Changing a nanobody against a mycobacterial SnoaL-like protein

A tryptophan lies on a strand of this target, a SnoaL-like domain protein from Mycobacterium, among nonpolar side chains bordered by loops. The binder is a nanobody (VHH) that reaches this site mainly through its three CDR loops. All structures and binding outcomes here are computed, and none has been tested by experiment.

Target sequence: MQQYTPDVEYVEHAAGTMRGRDEVLAWIRKTMSTFPGSHMVAFPALWSVIDEPTGRIICELDNPMKDPGDGTVISATNITILTYAGDGLWCRQEDIYNPLRFVRAAMKWCKKAEQLGTLDEDAARWMRQYGGDK

Starting nanobody: QVQLQESGGGLVQAGGSLRLSCAASGNISDVILIGWYRQAPGKEREFVAGILLSLPIYADSVKGRFTISRDNAKNTVYLQMNSLKPEDTAVYYCAAQEIAPLFRYWGQGTQVTVSS

The predicted pose of the binder on its target:
Amino acid sequence: MQQYTPDVEYVEHAAGTMRGRDEVLAWIRKTMSTFPGSHMVAFPALWSVIDEPTGRIICELDNPMKDPGDGTVISATNITILTYAGDGLWCRQEDIYNPLRFVRAAMKWCKKAEQLGTLDEDAARWMRQYGGDK
Amino acid sequence: QVQLQESGGGLVQAGGSLRLSCAASGNISDVILIGWYRQAPGKEREFVAGILLSLPIYADSVKGRFTISRDNAKNTVYLQMNSLKPEDTAVYYCAAQEIAPLFRYWGQGTQVTVSS
């Protein structure tokens, strides 16, 4: 079942605020199926704290990209704030990050994969967009 | 990624006690909430108790009767259930929730039956 409340609010740096489970799930599906999100393999927490009076978890997440072929780890980090609503459910998520660091990490991954002969078409298309036009 | 194995369920008289255990294995470093849900016949699964990072949290219906604890060395979460009532009868599920994605892993469940 859904880990979000039905009226969840998801605040995302580029897309703005999504409201309700359907909008949030659609956004998550899109971001996880589109480069560079499709090439991020895990989201380990580097640290986390709880703000008990407000019911918030604050964490820094790593976003390592999959191995381009030589064991190199390329990543960027973000801050996530989750608001607990009780009963094992979350009512708000905010993802806070520097978009330029994510673009640089993704570009570094693309250039490494190109050198290694492992660059796939989705990543190549993304690199052409950010290398010449935005 | 996270596997959860419950034990300790059974039949007990009203007013009695049981202790449930949940052994966690796999990559648990990203788990932010681990604890227990329960599901009575014909009802939705409901939260019972959990450990949110280091903070024990409880559903109102079990506060003061149930105590959750964690043995980090064994990666095991315990639910001590005292003063049991027939309405506590349910299948109890261990659950672990990662921070990102907010994914929840479930155990297979253990039956608790409280007779009057």

Numbering runs sequentially along each chain, without an antibody numbering scheme. At the start, the binder's I32, L52, Q97 and L102 surround that tryptophan, the target's W90. Each step changes the current lead, initially the starting nanobody, and is compared with it.

1. What happens with L33N/L53G, in CDR1 and CDR2? Predicted binding is much weaker, and the starting design stays the lead. The binder's L53 rested against the target's V49, I50 and I57, whereas glycine has no side chain to cover them. Position 33 makes little contact before or after. Lost nonpolar packing is a likely cause, though the asparagine may contribute.

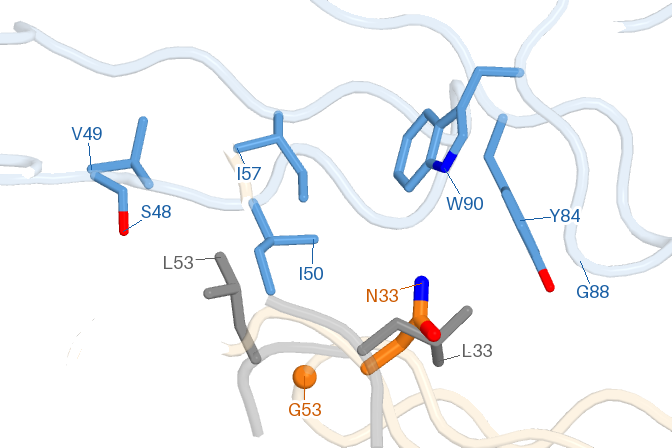
L53G and L33N near the target's V49, I50, I57 and Y84, with old side chains gray, new ones orange and target residues blue. These views use one predicted model apiece and draw its polar contacts as dashes; the text follows the consensus of the predictions, so the two can differ.

2. How does L53M/I99W/A100I fare? It brings a predicted loss and is dropped. Each new side chain reaches further across the target: methionine adds S48, while in CDR3 tryptophan adds I57 and T80 and isoleucine adds L61. However, the binder's D30 loses its hydrogen bond to the target's A45 backbone, and its L52 leaves the target's Y84. The extra bulk may push neighbouring loops out of place.

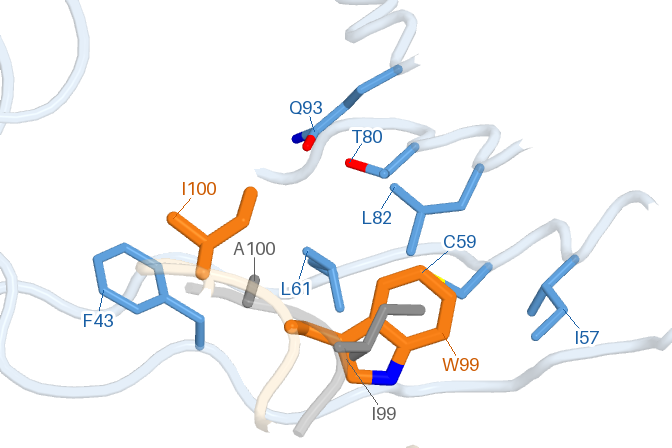
I99W and A100I with the target's F43, C59, L61, T80 and L82.

3. What does I57S/P101F do, in CDR2 and CDR3? Predicted binding is stronger, and this becomes the current lead. Proline met only the target's F43; phenylalanine also reaches the target's helical I28 and M32, and its backbone hydrogen-bonds to the target's Q3. Serine gives up most of isoleucine's contact with the target's Y84. The ring covering a nonpolar patch is the likelier source of the gain, although neither change is tried alone.

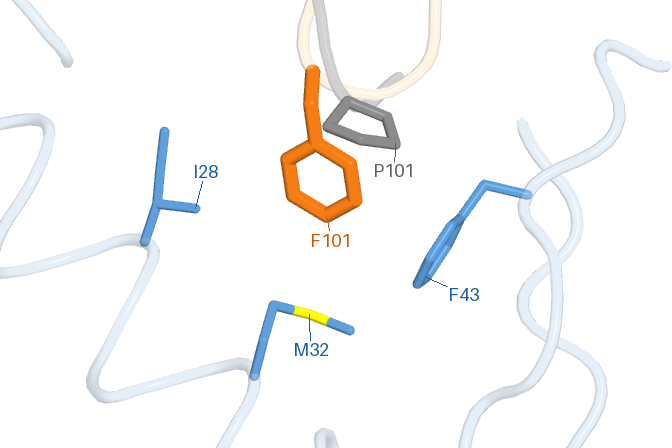
P101F with the target's I28, M32 and F43.

4. What follows from L53V/L102P? The result is a large predicted loss, so the lead stands. Valine keeps only the target's I50. In CDR3, leucine lay against the target's Q3, Y4, L82 and W90, but proline retains just Q3. The binder's L55 also slips off the target's I50 and E52. Both replacements have less reach, and proline constrains the backbone, which could explain the thinner interface.

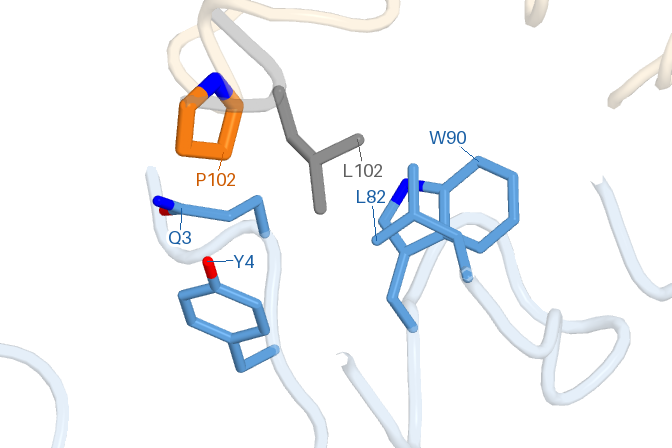
L102P with the target's Q3, Y4, L82 and W90.

5. Where does I32F/L102M lead? Predicted binding weakens sharply, and the pair is discarded. In CDR1, isoleucine touched the target's I57 and W90; phenylalanine leaves W90 and lies on S48, I50 and I57. Methionine keeps most of leucine's partners but misses the target's L82, and the binder's F101 loses the target's I28. Both new residues are nonpolar, suggesting that shape matters here as well as hydrophobicity.

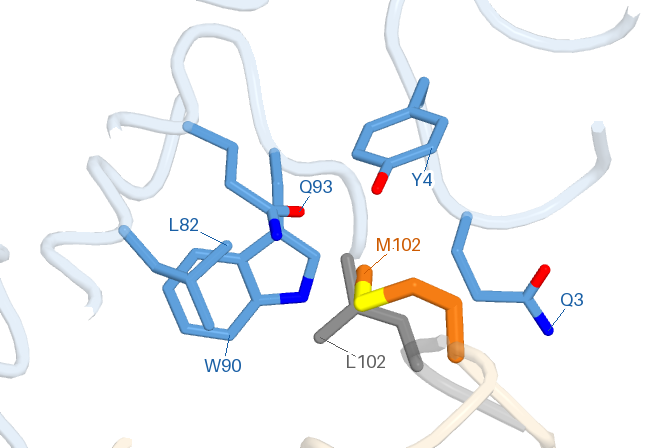
L102M with the target's Q3, Y4, L82 and W90.

6. What is the effect of L53D/L55F/L102Q? The predicted loss is large, leaving the lead unchanged. Aspartate puts a negative charge near the target's E52, also negative. Phenylalanine only grazes that glutamate, where the binder's L55 had rested on both it and the target's I50. Glutamine hydrogen-bonds to the target's Y4 but abandons L82 and W90. Charge repulsion and lost nonpolar packing probably outweigh the new polar contacts.

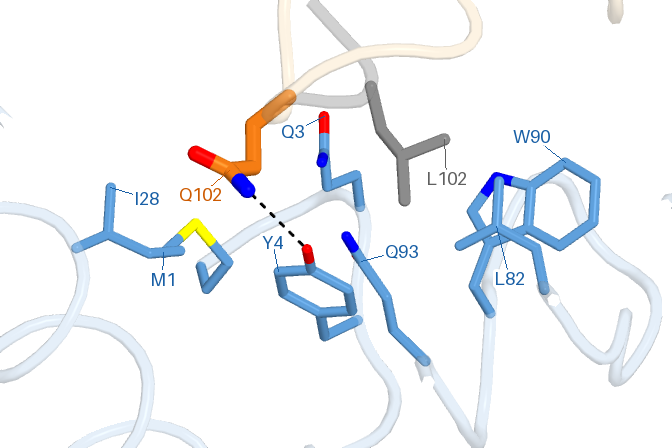
L102Q with the target's Q3, Y4, L82 and W90.

7. How does L53V/A59E, both in CDR2, compare? Predicted binding is weaker, and neither change is kept. Valine again gives up the target's V49 and I57, and the binder's L55 again loses its packing. Position 59 hardly meets the target's D87 as either alanine or glutamate. Reduced CDR2 packing may be responsible, but an acid placed near an acid could also cost something.

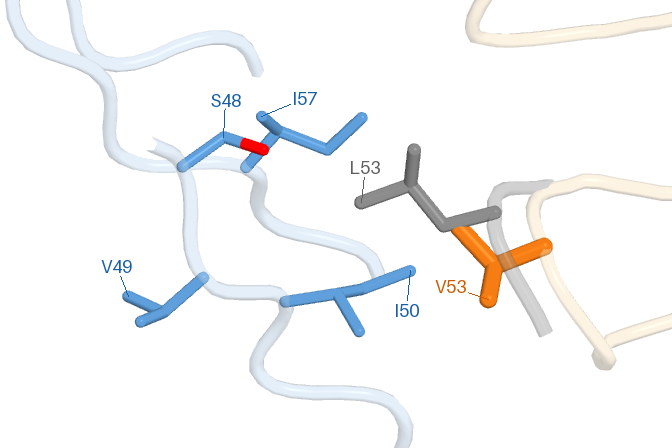
L53V with the target's S48, V49, I50 and I57.

8. What comes of L52F/S57Y/Q97S? A large predicted loss follows, and the lead is retained. Previously, the binder's L52 nestled among the target's I50, I57, Y84 and W90, its S57 skimmed the target's Y84 and D87, and its Q97, in CDR3, hydrogen-bonded to the target's W90. The variant cannot be placed reliably, so its contacts are unknown. Crowding by the new CDR2 rings and loss of the glutamine are both possible causes.

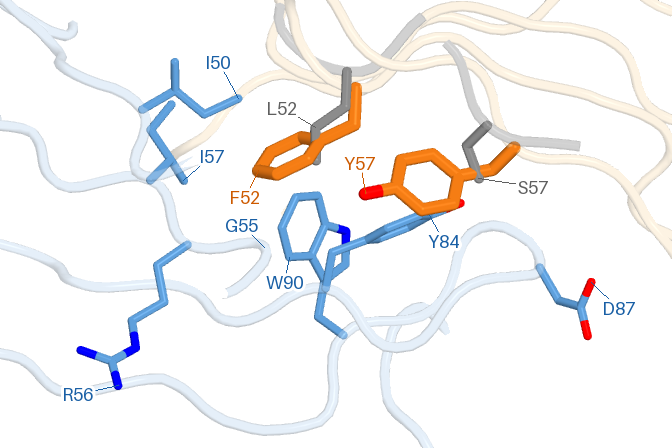
L52F and S57Y with the target's I50, I57, Y84, D87 and W90.

9. What about L53W/Q97M? Predicted binding is weaker, so the pair is set aside. Despite its size, tryptophan covers only the target's I50, losing V49 and I57. Methionine still lies against the target's W90 but cannot replace glutamine's hydrogen bond. A ring that fits poorly, a missing polar partner, or both could account for the loss.

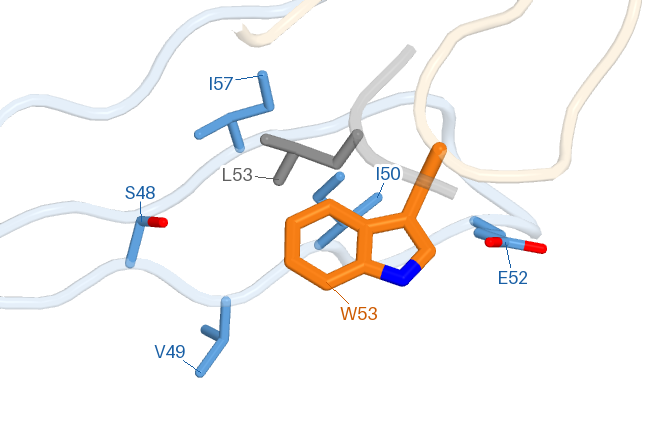
L53W with the target's V49, I50, E52 and I57.

10. How does D30N/L53V/S54L turn out? Predicted binding is about the same, and the lead stays. In CDR1, asparagine keeps aspartate's contacts with the target's P44 and A45 and adds a hydrogen bond to the target's F43 backbone. Valine again holds only the target's I50, and position 54 remains marginal. The new bond may offset the reduced packing, or valine may cost little and its earlier companions more.

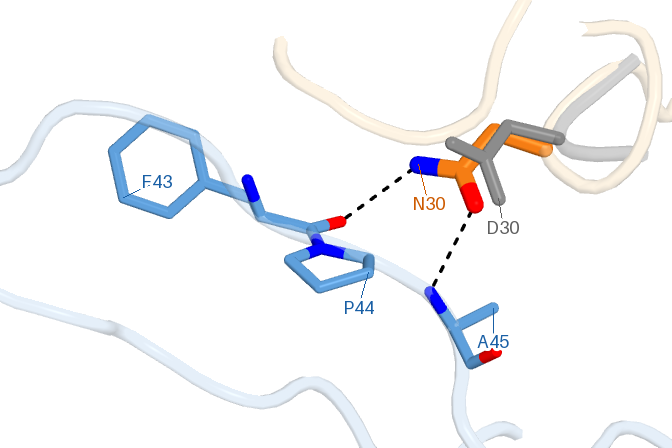
D30N with the target's F43, P44 and A45.

11. What results from I28L/A100S/R104T? This is a predicted gain and becomes the current lead. The binder's position 28, in CDR1, has no lasting contact either way. In CDR3, serine keeps alanine's packing on the target's F43 and adds a hydrogen bond to its backbone. Threonine gives up arginine's bond to the target's G88 backbone, while the binder's framework Y37 and CDR3 Q97 gain bonds to the target's Q3. Removing the long arginine may let these polar groups settle together, though no change is isolated.

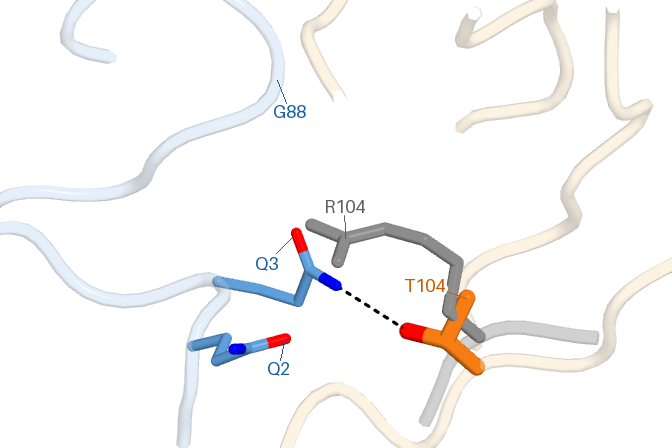
R104T with the target's Q2, Q3 and G88.

12. What does S100A/T104N bring? Predicted binding is weaker, and the lead is kept. Alanine still touches the target's F43 but lacks the hydroxyl that bonded to its backbone. Asparagine sits closer against the target's Q3 than threonine did. Further away, the binder's L53 loses the target's V49 and I50, and its S54 loses a hydrogen bond to the target's E52. The cost may therefore lie in a shift of CDR2 as much as at the changed positions.

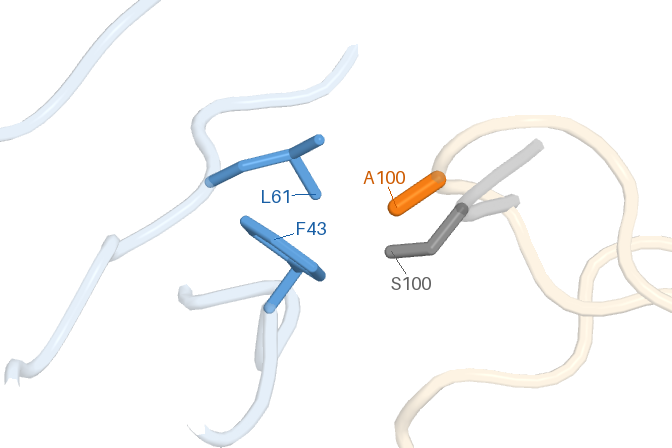
S100A with the target's F43 and L61.

13. How does S57F/F101Y perform? Predicted binding falls steeply, and both are rejected. In the lead, the binder's S57 now hydrogen-bonds to the target's Y84; phenylalanine can only pack there. Tyrosine keeps the target's I28, M32 and F43 and adds T31, but brings a hydroxyl into a largely nonpolar patch. Burying that group could be costly, as could bulk at the binder's position 57, where tyrosine also accompanied a large predicted loss.

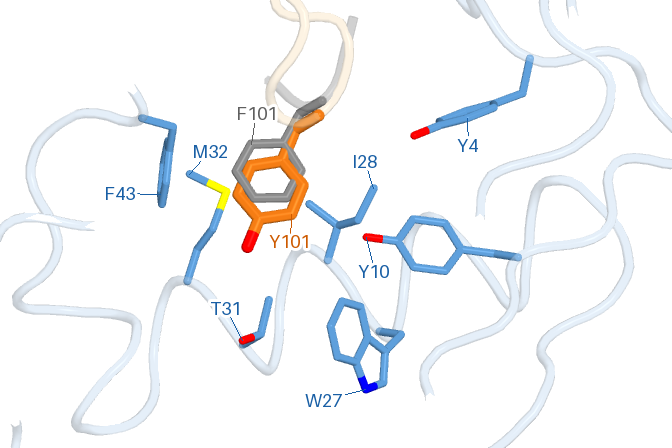
F101Y with the target's I28, T31, M32 and F43.

14. What happens with S54T/I99V? There is essentially no predicted change, so the lead remains. Threonine preserves serine's hydrogen bond to the target's E52. Valine keeps the target's C59 and L61 but falls short of L82, and the binder's S100 loses its bond to the target's F43 backbone. Both changes conserve side-chain character, which may be why they are tolerated.

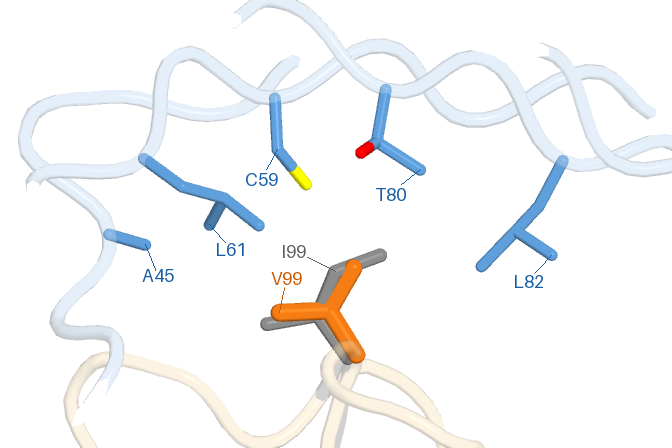
I99V with the target's C59, L61 and L82.

15. What is the outcome of D30N/E98D? Predicted binding is stronger, and the pair joins the current lead. Asparagine again bonds to the target's backbone at both F43 and A45, where aspartate reached only A45, while the binder's S100 lets go of the F43 backbone. An amide can donate hydrogen bonds, unlike a charged aspartate, which may suit this loop. Position 98, in CDR3, makes no stable contact before or after, but an indirect contribution remains possible.

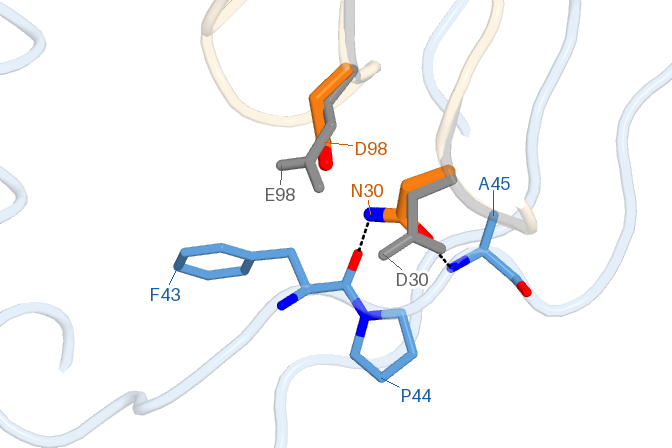
D30N and E98D with the target's F43, P44 and A45.

16. How does I32N/L33P/L52M fare? It gives a large predicted loss and is not kept. The binder's I32, L33 and L52 all leaned on the target's W90, with the target's I50, I57 and Y84 as further partners. No dependable binding arrangement emerges for the variant. Plausibly, a polar residue and a proline disturb CDR1 while methionine loosens the adjoining cluster, but their effects cannot be separated.

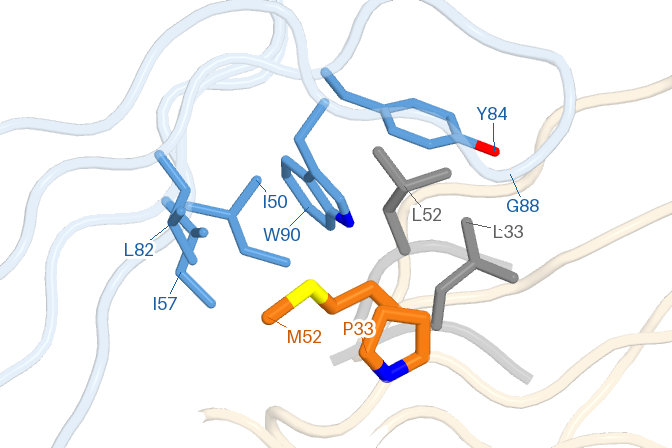
L52M and L33P with the target's I50, I57, Y84 and W90.

The best design comes from step 15 and carries I28L/D30N/I57S/E98D/A100S/P101F/R104T. Its interface is modelled with confidence, and its predicted binding is much stronger than at the start.

Final nanobody: QVQLQESGGGLVQAGGSLRLSCAASGNLSNVILIGWYRQAPGKEREFVAGILLSLPSYADSVKGRFTISRDNAKNTVYLQMNSLKPEDTAVYYCAAQDISFLFTYWGQGTQVTVSS

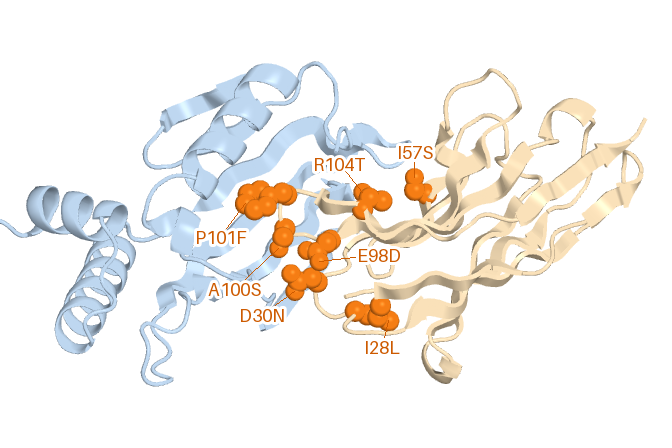
The final complex, with the target pale blue, the binder pale orange and side chains that differ from the start as orange spheres.

What does this target want? The predictions favor aliphatic side chains on its strands: the binder's I32, L33, L52 and L102 around the target's W90, the binder's L53 and L55 over the target's I50, and isoleucine or valine at binder position 99 against the target's C59 and L61. They favor phenylalanine at binder position 101, covering the target's I28, M32 and F43.

Around this core, they favor neutral polar groups: the binder's N30 at the target's F43 and A45 backbone, serine or threonine at 54 for the target's E52, and serine at 57 for the target's Y84. The binder's Y37, Q97 and T104 all end up bonded to the target's Q3, with Q97 also holding the target's W90. The binder's S100 is retained, though its hydrogen bond appears dispensable.

Since the changes came in groups, the cautions are inferences. The predictions argue against replacing the binder's L52 or L102, putting glycine or an acid at its position 53, adding large rings at its positions 32, 53, 57 or 99, and using tyrosine at 101. Reaching more of the target does not by itself bring a predicted gain.